# Two Helices Against HPr: A Walk Along the Interface

## How the starting design sat

The target was HPr, the phosphocarrier protein of the bacterial sugar-uptake system.

Target sequence: MATRNLVINDPVGIHARPAAMFAQAVTASGQTVTIAKEGGNAVPAGSILSIMGLGIKQGDTVVINVEGDNAEAVADNLANILVNAE

The binder was a 93-residue minibinder.

Starting design: SLLKKIILMVARKFKKNPALADEVMDRADEIEKKKGQARINAQKALLRRIKEVDGELGNKLEDYIRRGEISLELAYVALLEGYVMKEFVPLSQ

The predicted pose of the binder on its target:
Amino acid sequence: MATRNLVINDPVGIHARPAAMFAQAVTASGQTVTIAKEGGNAVPAGSILSIMGLGIKQGDTVVINVEGDNAEAVADNLANILVNAE
Amino acid sequence: SLLKKIILMVARKFKKNPALADEVMDRADEIEKKKGQARINAQKALLRRIKEVDGELGNKLEDYIRRGEISLELAYVALLEGYVMKEFVPLSQ
Repeated sequence: MATRNLVINDPVGIHARPAAMFAQAVTASGQTVTIAKEGGNAVPAGSILSIMGLGIKQGDTVVINVEGDNAEAVADNLANILVNAE
Repeated sequence: SLLKKIILMVARKFKKNPALADEVMDRADEIEKKKGQARINAQKALLRRIKEVDGELGNKLEDYIRRGEISLELAYVALLEGYVMKEFVPLSQ
């Protein structure tokens, strides 16, 4: 299991296209992945609707959890997707 | 389920027309900034645009809404999930 915490710097939070790219990467990984707002409930990260439903705003910390054989590499890739979308 | 079938239909259409798929996501960014009636109006405008570009897709979505089989919001959800799913469907001819 791998965990990543990152602060969202984009003024509007997580945009639709980065959320879609994230969901696509989760689906392609074949791993069990959740995303949460820090202190909040985790949701399945393969659904763009679930990700956007978190209502992530600028300054929020998100928590990514990955379970699977390649969890550390998958977690790094997923975190980079959100960082690079800013 | 009906929603899953619609998502796959959208995914196939978006795979064949990436420009439309990208336009839908650009409009989704604007839609997500809106609430209430403004959100509803923006979702309706997106459907009108889809009809202009791909009448088969746009008319099918409208028919499902008119028949009460899905809501406007659920049609919008299917467009977003179809964008995700387009990477996992084969090109149909």

Every effect on binding described here was computed by scoring interfaces in predicted structures; none was measured.

Two binder helices did the work. On helix 2, D22 and D26 faced the target's R17, D22 through its backbone and D26 through a salt bridge. M25 and D29 lay against A16, and E32 against M52. On helix 5, V77 touched L49, E81 hydrogen-bonded to S47, and Y83, V84, E87 and F88 covered a patch running from A20 to A28, with V84 also reaching I48. In each design below, substitutions were made on the best design so far, which I'll call the baseline.

## The edge at S47 and L49

The first design carried E81D and E87R, both on helix 5. In the baseline, E81 hydrogen-bonded to S47 and E87 lay against Q24. The predicted outcome of E81D with E87R for engagement of the target was no change, so the baseline stayed. D81 now only grazed I48, while R87 kept its place on Q24. Aspartate is one carbon shorter than glutamate, which may be why the S47 bond went.

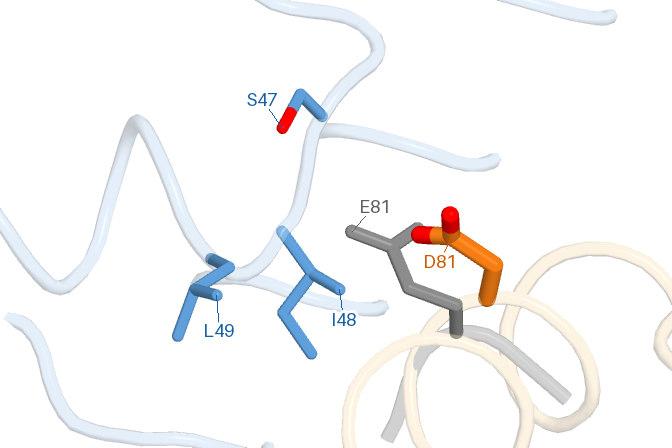
Close-up of E81D, with the old side chain in gray, the new one in orange and target residues S47, I48 and L49 in blue. Only one of the repeated predictions is pictured each time, with dashes for its possible hydrogen bonds; a bond that most other predictions lack is treated as absent in the text.

Next came V77->E, alone. V77 rested on L49, a greasy target residue. Adding V77->E to the binder should make binding tighter, by a plain margin in the prediction, and E77 was carried forward. The new side chain still touched L49, and E81 now did too. Those contacts alone don't explain why a charged residue should do better beside a leucine.

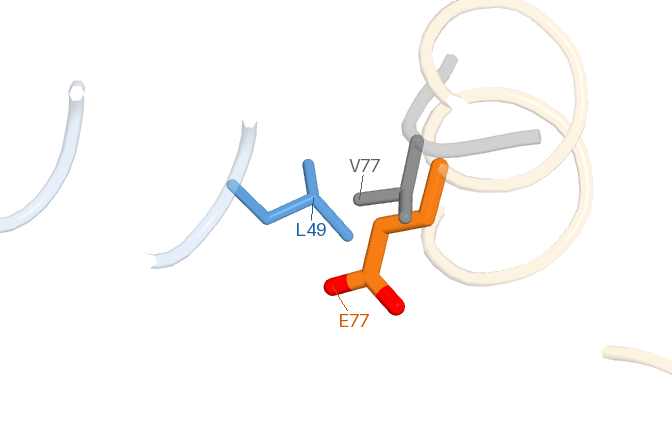
Close-up of V77E beside target residue L49.

## M52, and the corner at R17

E32->N was also tried alone. E32 sat on helix 2, against the target's M52. With E32->N, predicted binding held steady, and the baseline was kept. N32 still touched M52, though D29 lost its packing on A16. The charge on E32 seemingly wasn't needed for the M52 contact.

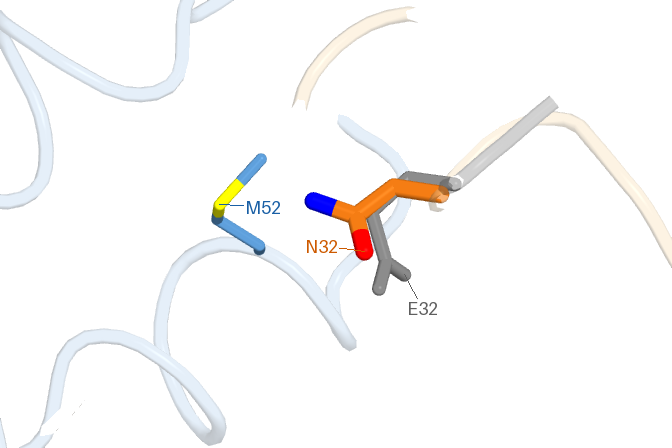
Close-up of E32N beside target residue M52.

The next design combined M25->Q, D26->Q, E77->N and K86->V. M25 lay on A16 and R17, D26 held a salt bridge with R17, E77 touched L49, and K86 had no steady contact. On this prediction, the four together would make binding much weaker, and they were dropped. The model found no reliable placement for this binder, so no new contacts can be read. Losing the negative charge opposite R17 may have contributed, but the four weren't separated.

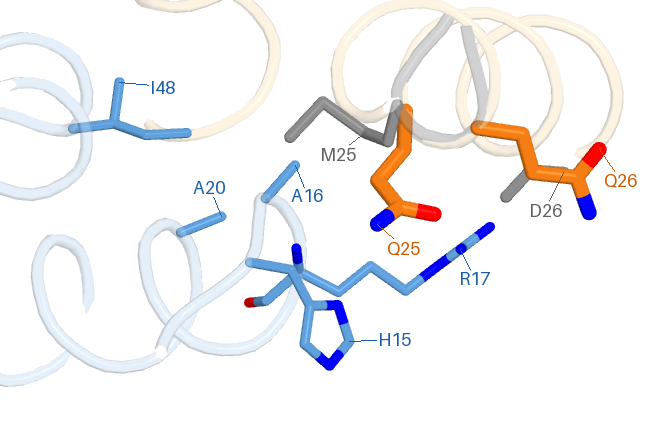
Close-up of M25Q and D26Q laid onto the earlier design's pose, with target residues H15, A16, R17, A20 and I48.

Another group followed: D26->E, E32->F, L80->E and K86->E. D26 was the salt-bridge partner of R17, E32 touched M52, L80 lay on I48 and L49, and K86 again touched nothing steadily. The predicted outcome of this group for engagement of the target was a large loss, and the baseline stood. Again the binder had no dependable placement. A charge at position 80, against two greasy residues, is one plausible culprit among the four.

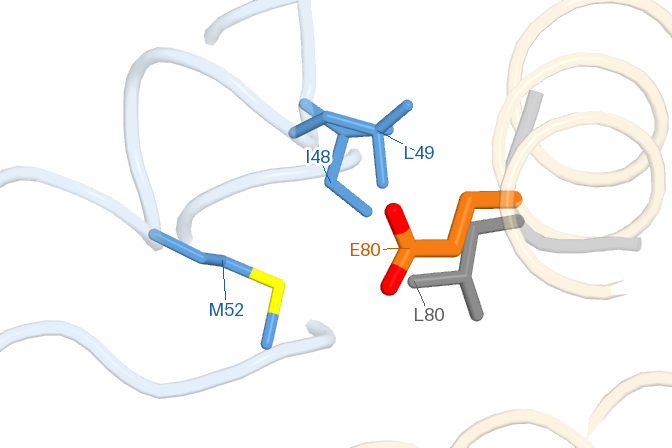
Close-up of L80E laid onto the earlier design's pose, with target residues I48, L49 and M52.

## Helix 5 over I48 and L49

Two aromatics came next, E32->W and E81->Y. E32 touched M52 and E81 touched L49. Adding this pair to the binder should make binding weaker, according to the model, and neither was kept. Yet the contact list looked rich: W32 reached M52 and G53, and Y81 packed on A23, Q24 and I48 and hydrogen-bonded to T27 and to the backbones of A23 and G46. The binder had shifted, however, and L80 lost L49 while Y83 lost A20 and Q24. The bulk of the new rings may have forced that move.

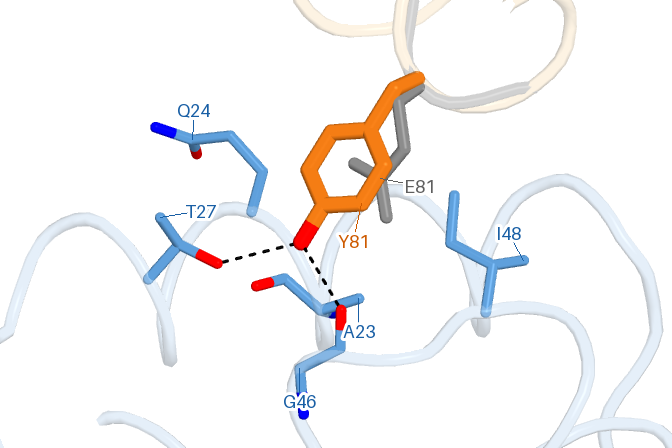
Close-up of E81Y, with the old binder laid onto the new pose and target residues A23, Q24, T27, G46 and I48.

Then M25->R, E77->L, E81->W and F88->R were made together. M25 lay on A16 and R17, E77 and E81 both touched L49, and F88 covered Q24, T27 and A28. With these four, predicted binding weakened severely, and the baseline was unchanged. No trustworthy pose emerged. An arginine at position 25 would bring positive charge towards R17, a likely handicap, though its share can't be isolated.

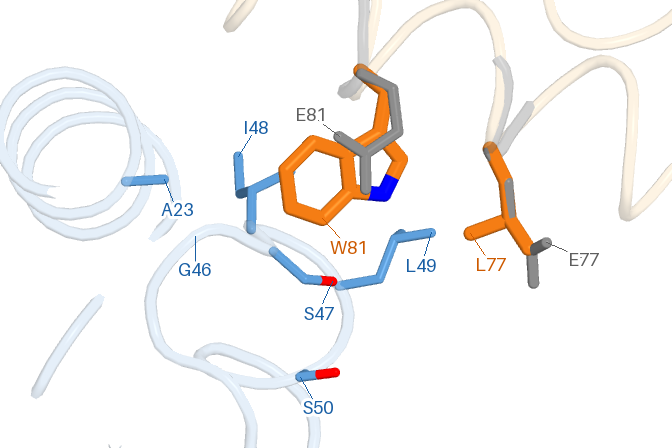
Close-up of E81W and E77L laid onto the earlier design's pose, with target residues A23, G46, S47, I48, L49 and S50.

E77->L was then tested by itself, replacing the glutamate that touched L49. On this prediction, E77->L would make binding weaker, so E77 stayed. L77 still lay on L49, and E81 gained a hydrogen bond to L49's backbone. But D29 lost A16, L80 lost L49, and V84 lost its backbone hydrogen bond to Q24. Valine and leucine had now both ranked below glutamate here, so extra greasiness at 77 seemingly brought no benefit.

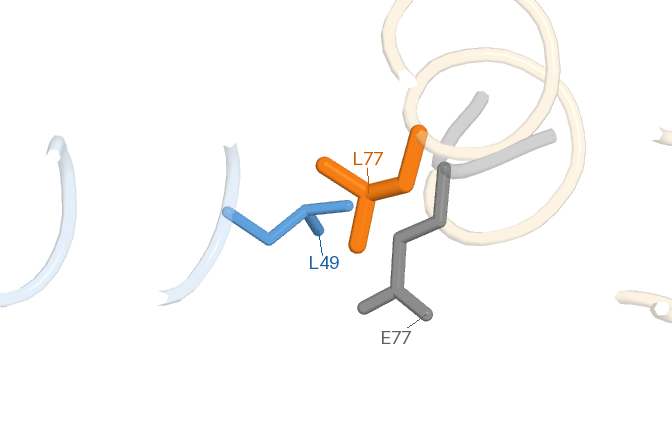
Close-up of E77L beside target residue L49.

## The greasy stripe from I48 to A28

The next design held D22->W, L80->V, V84->Q and F88->T. D22 bonded to R17 through both backbone and side chain, L80 lay on I48 and L49, V84 on A20, A23, Q24 and I48, and F88 on Q24, T27 and A28. The predicted outcome of the four for engagement of the target was a severe loss, and none was carried forward. The model couldn't settle the binder in place. Three of the substitutions trimmed or polarized the greasy face of helix 5, which probably hurt, but their shares are unknown.

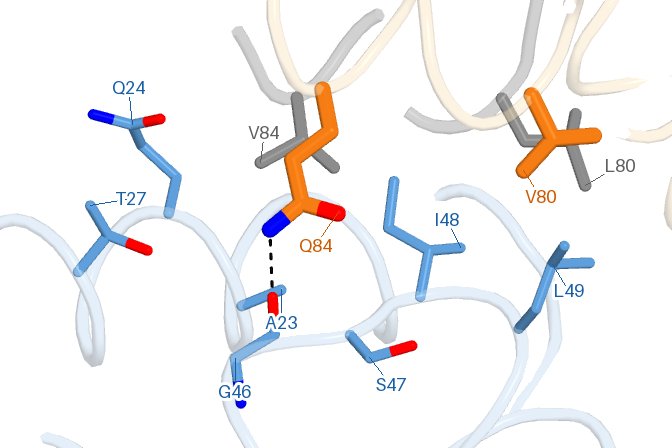
Close-up of V84Q and L80V, with target residues A23, Q24, T27, G46, S47, I48 and L49.

E87->H and F88->H formed a pair at the end of that stripe. E87 touched Q24, and F88 covered Q24, T27 and A28. Adding both to the binder should make binding much weaker, the model predicted, and the baseline held. H87 only brushed Q24, and H88 kept T27 alone. D29 picked up a salt bridge with R17 but let go of A16, and D22 lost its own salt bridge. Histidine is smaller and more polar than phenylalanine, which may explain the thinner cover at 88.

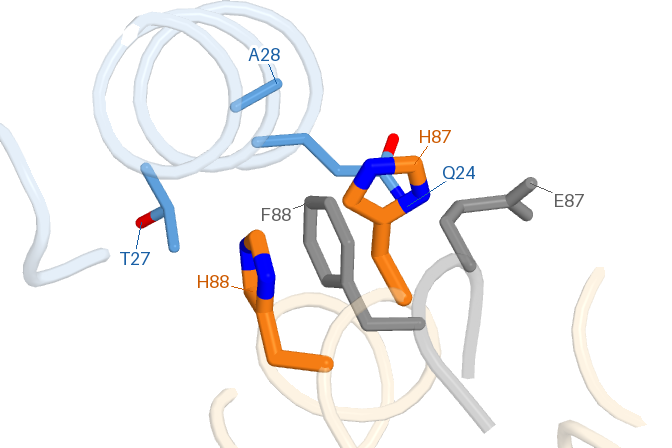
Close-up of F88H and E87H, with target residues Q24, T27 and A28.

L80->K came alone, at the leucine resting on I48 and L49. With L80->K, predicted binding weakened sharply, and L80 was retained. K80 kept I48 but lost L49. New hydrogen bonds from E81 to L49's backbone and from Y83 to R17 didn't make up for it. A positive charge is a poor match for two greasy neighbors.

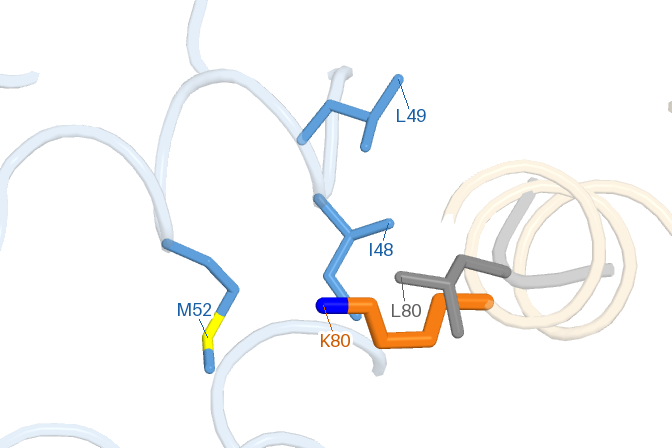
Close-up of L80K, with target residues I48, L49 and M52.

## Helix 2 beside A16 and M52

A19->S and E32->Q were made together. A19 had no steady contact, and E32 touched M52. On this prediction, the pair would make binding plainly stronger, and both were carried forward. Q32 stayed on M52 and added hydrogen bonds to the backbones of I14 and M52, while S19 still touched nothing steadily. The neutral amide may suit those backbones better than an acid, though the gain can't be assigned to Q32 alone.

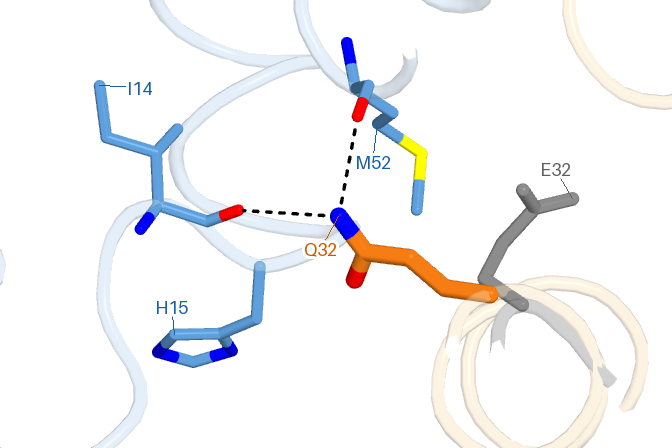
Close-up of E32Q, with target residues I14, H15 and M52.

On that new baseline, A28->D and V84->A were paired. A28 barely met A16 and M52, while V84 packed on A20, A23, Q24 and I48. The predicted outcome of the pair for engagement of the target was a large loss, and both were dropped. D28 packed on A16, but A84 kept only A20 and a backbone hydrogen bond to Q24. Alanine is smaller than valine, so a thinner greasy contact is a likely part of the story.

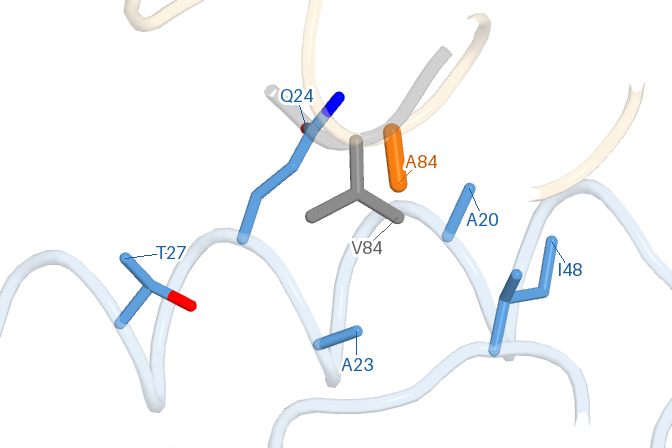
Close-up of V84A, with target residues A20, A23, Q24, T27 and I48.

Next, S19->A, D22->R, D26->R and D29->N were combined. S19 was idle, D22 and D26 both held salt bridges with R17, and D29 hydrogen-bonded to A16's backbone. Adding the four to the binder should make binding far weaker, by the model's estimate, and the baseline stayed. No firm pose came back. Two arginines brought towards R17 would be expected to repel it, which may account for much of this.

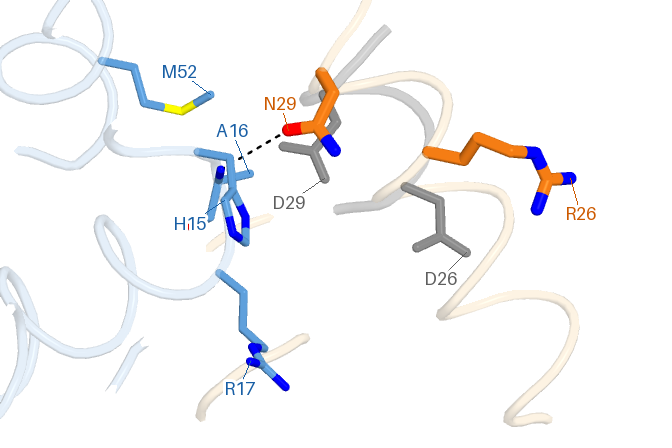
Close-up of D29N and D26R, with target residues H15, A16, R17 and M52.

Q32->N was then joined by I50->V, E73->P and L74->E. Q32 bonded to the backbones of I14 and M52 and lay on M52; E73 only skimmed L49, and I50 and L74 had no steady contact. With these four, predicted binding improved plainly, and all were carried forward. N32 kept M52 but lost I14, and A28 gained M52. The other three new residues touched nothing steadily, so the contacts don't say where the gain arose.

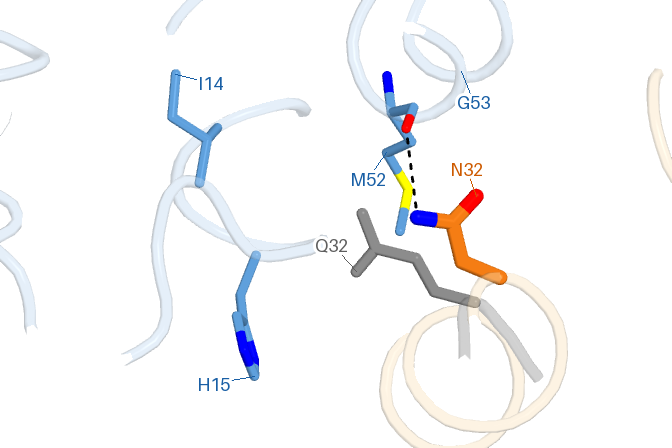
Close-up of Q32N, with target residues I14, H15, M52 and G53.

## Acids along both helices

D22->F, E77->M, E81->R and E87->F were made together. D22 bonded to R17, E77 touched L49, E81 reached S47 and the backbones of I48 and L49, and E87 lay on Q24. On this prediction, the group would make binding much weaker, and none was kept. No clear placement survived. Four acids had gone at once, and with them the hydrogen bonds made by E81, but the loss can't be divided among them.

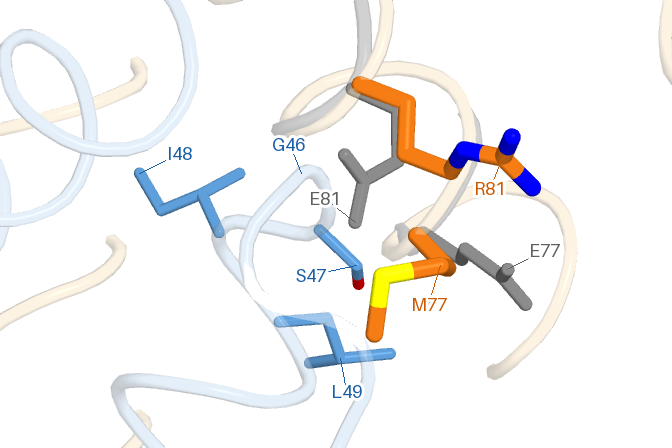
Close-up of E81R and E77M laid onto the earlier design's pose, with target residues G46, S47, I48 and L49.

D22->I was made alone, removing an acid that held R17 by a salt bridge and a backbone hydrogen bond. The predicted outcome of D22->I for engagement of the target was no change, and D22 stayed in the baseline. I22 merely grazed R17. Since D26 still offered a negative charge to R17, the one at 22 may have been redundant.

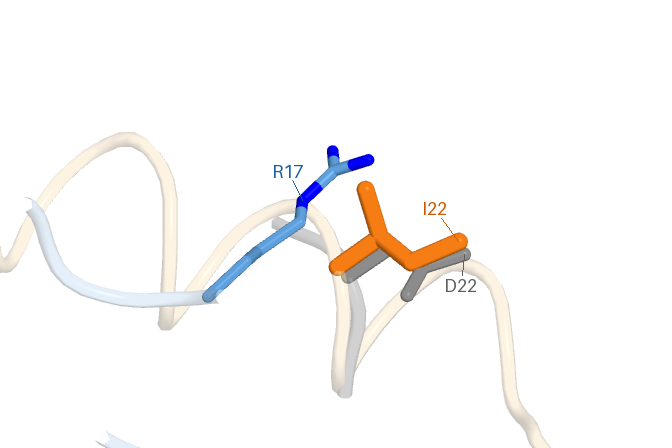
Close-up of D22I beside target residue R17.

## What this target wants from a binder

The best design overall was therefore the baseline carrying A19->S, E32->N, I50->V, E73->P, L74->E and V77->E, predicted to bind far better than the start.

Final design: SLLKKIILMVARKFKKNPSLADEVMDRADEINKKKGQARINAQKALLRRVKEVDGELGNKLEDYIRRGEISLPEAYEALLEGYVMKEFVPLSQ

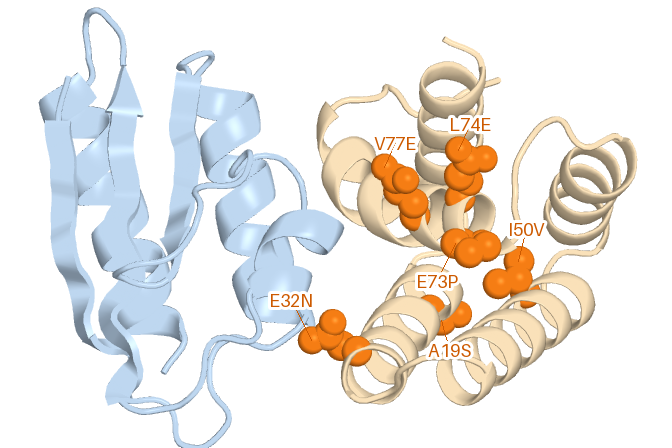
The whole final complex, with the target in pale blue, the binder in pale orange and the side chains that differ from the start as orange spheres.

The predictions favored a greasy stripe on helix 5: L80 over I48 and L49, V84 over A20, A23 and I48, and F88 over Q24, T27 and A28. Only L80 was tested alone, where lysine was costly; smaller or more polar residues at 84 and 88 appeared only in groups that scored far worse. Beside that stripe, position 77 favored glutamate over valine and leucine, even against L49.

On helix 2, the predictions favored keeping M25 against A16 and acids at 26 and 29 near R17 and A16, though these were only ever changed in groups. D22 looked dispensable. Position 32, by M52, accepted small neutral amides, while aromatics there came only in weaker groups. At 81, glutamate looked safest, since aromatics and arginine appeared only in weaker designs. Position 87 seemed more forgiving, as arginine arrived without a predicted penalty.

What to avoid, on these predictions, is charge under the greasy stripe and, more tentatively, positive charge facing R17. The gains that came in groups still need their substitutions tested one by one.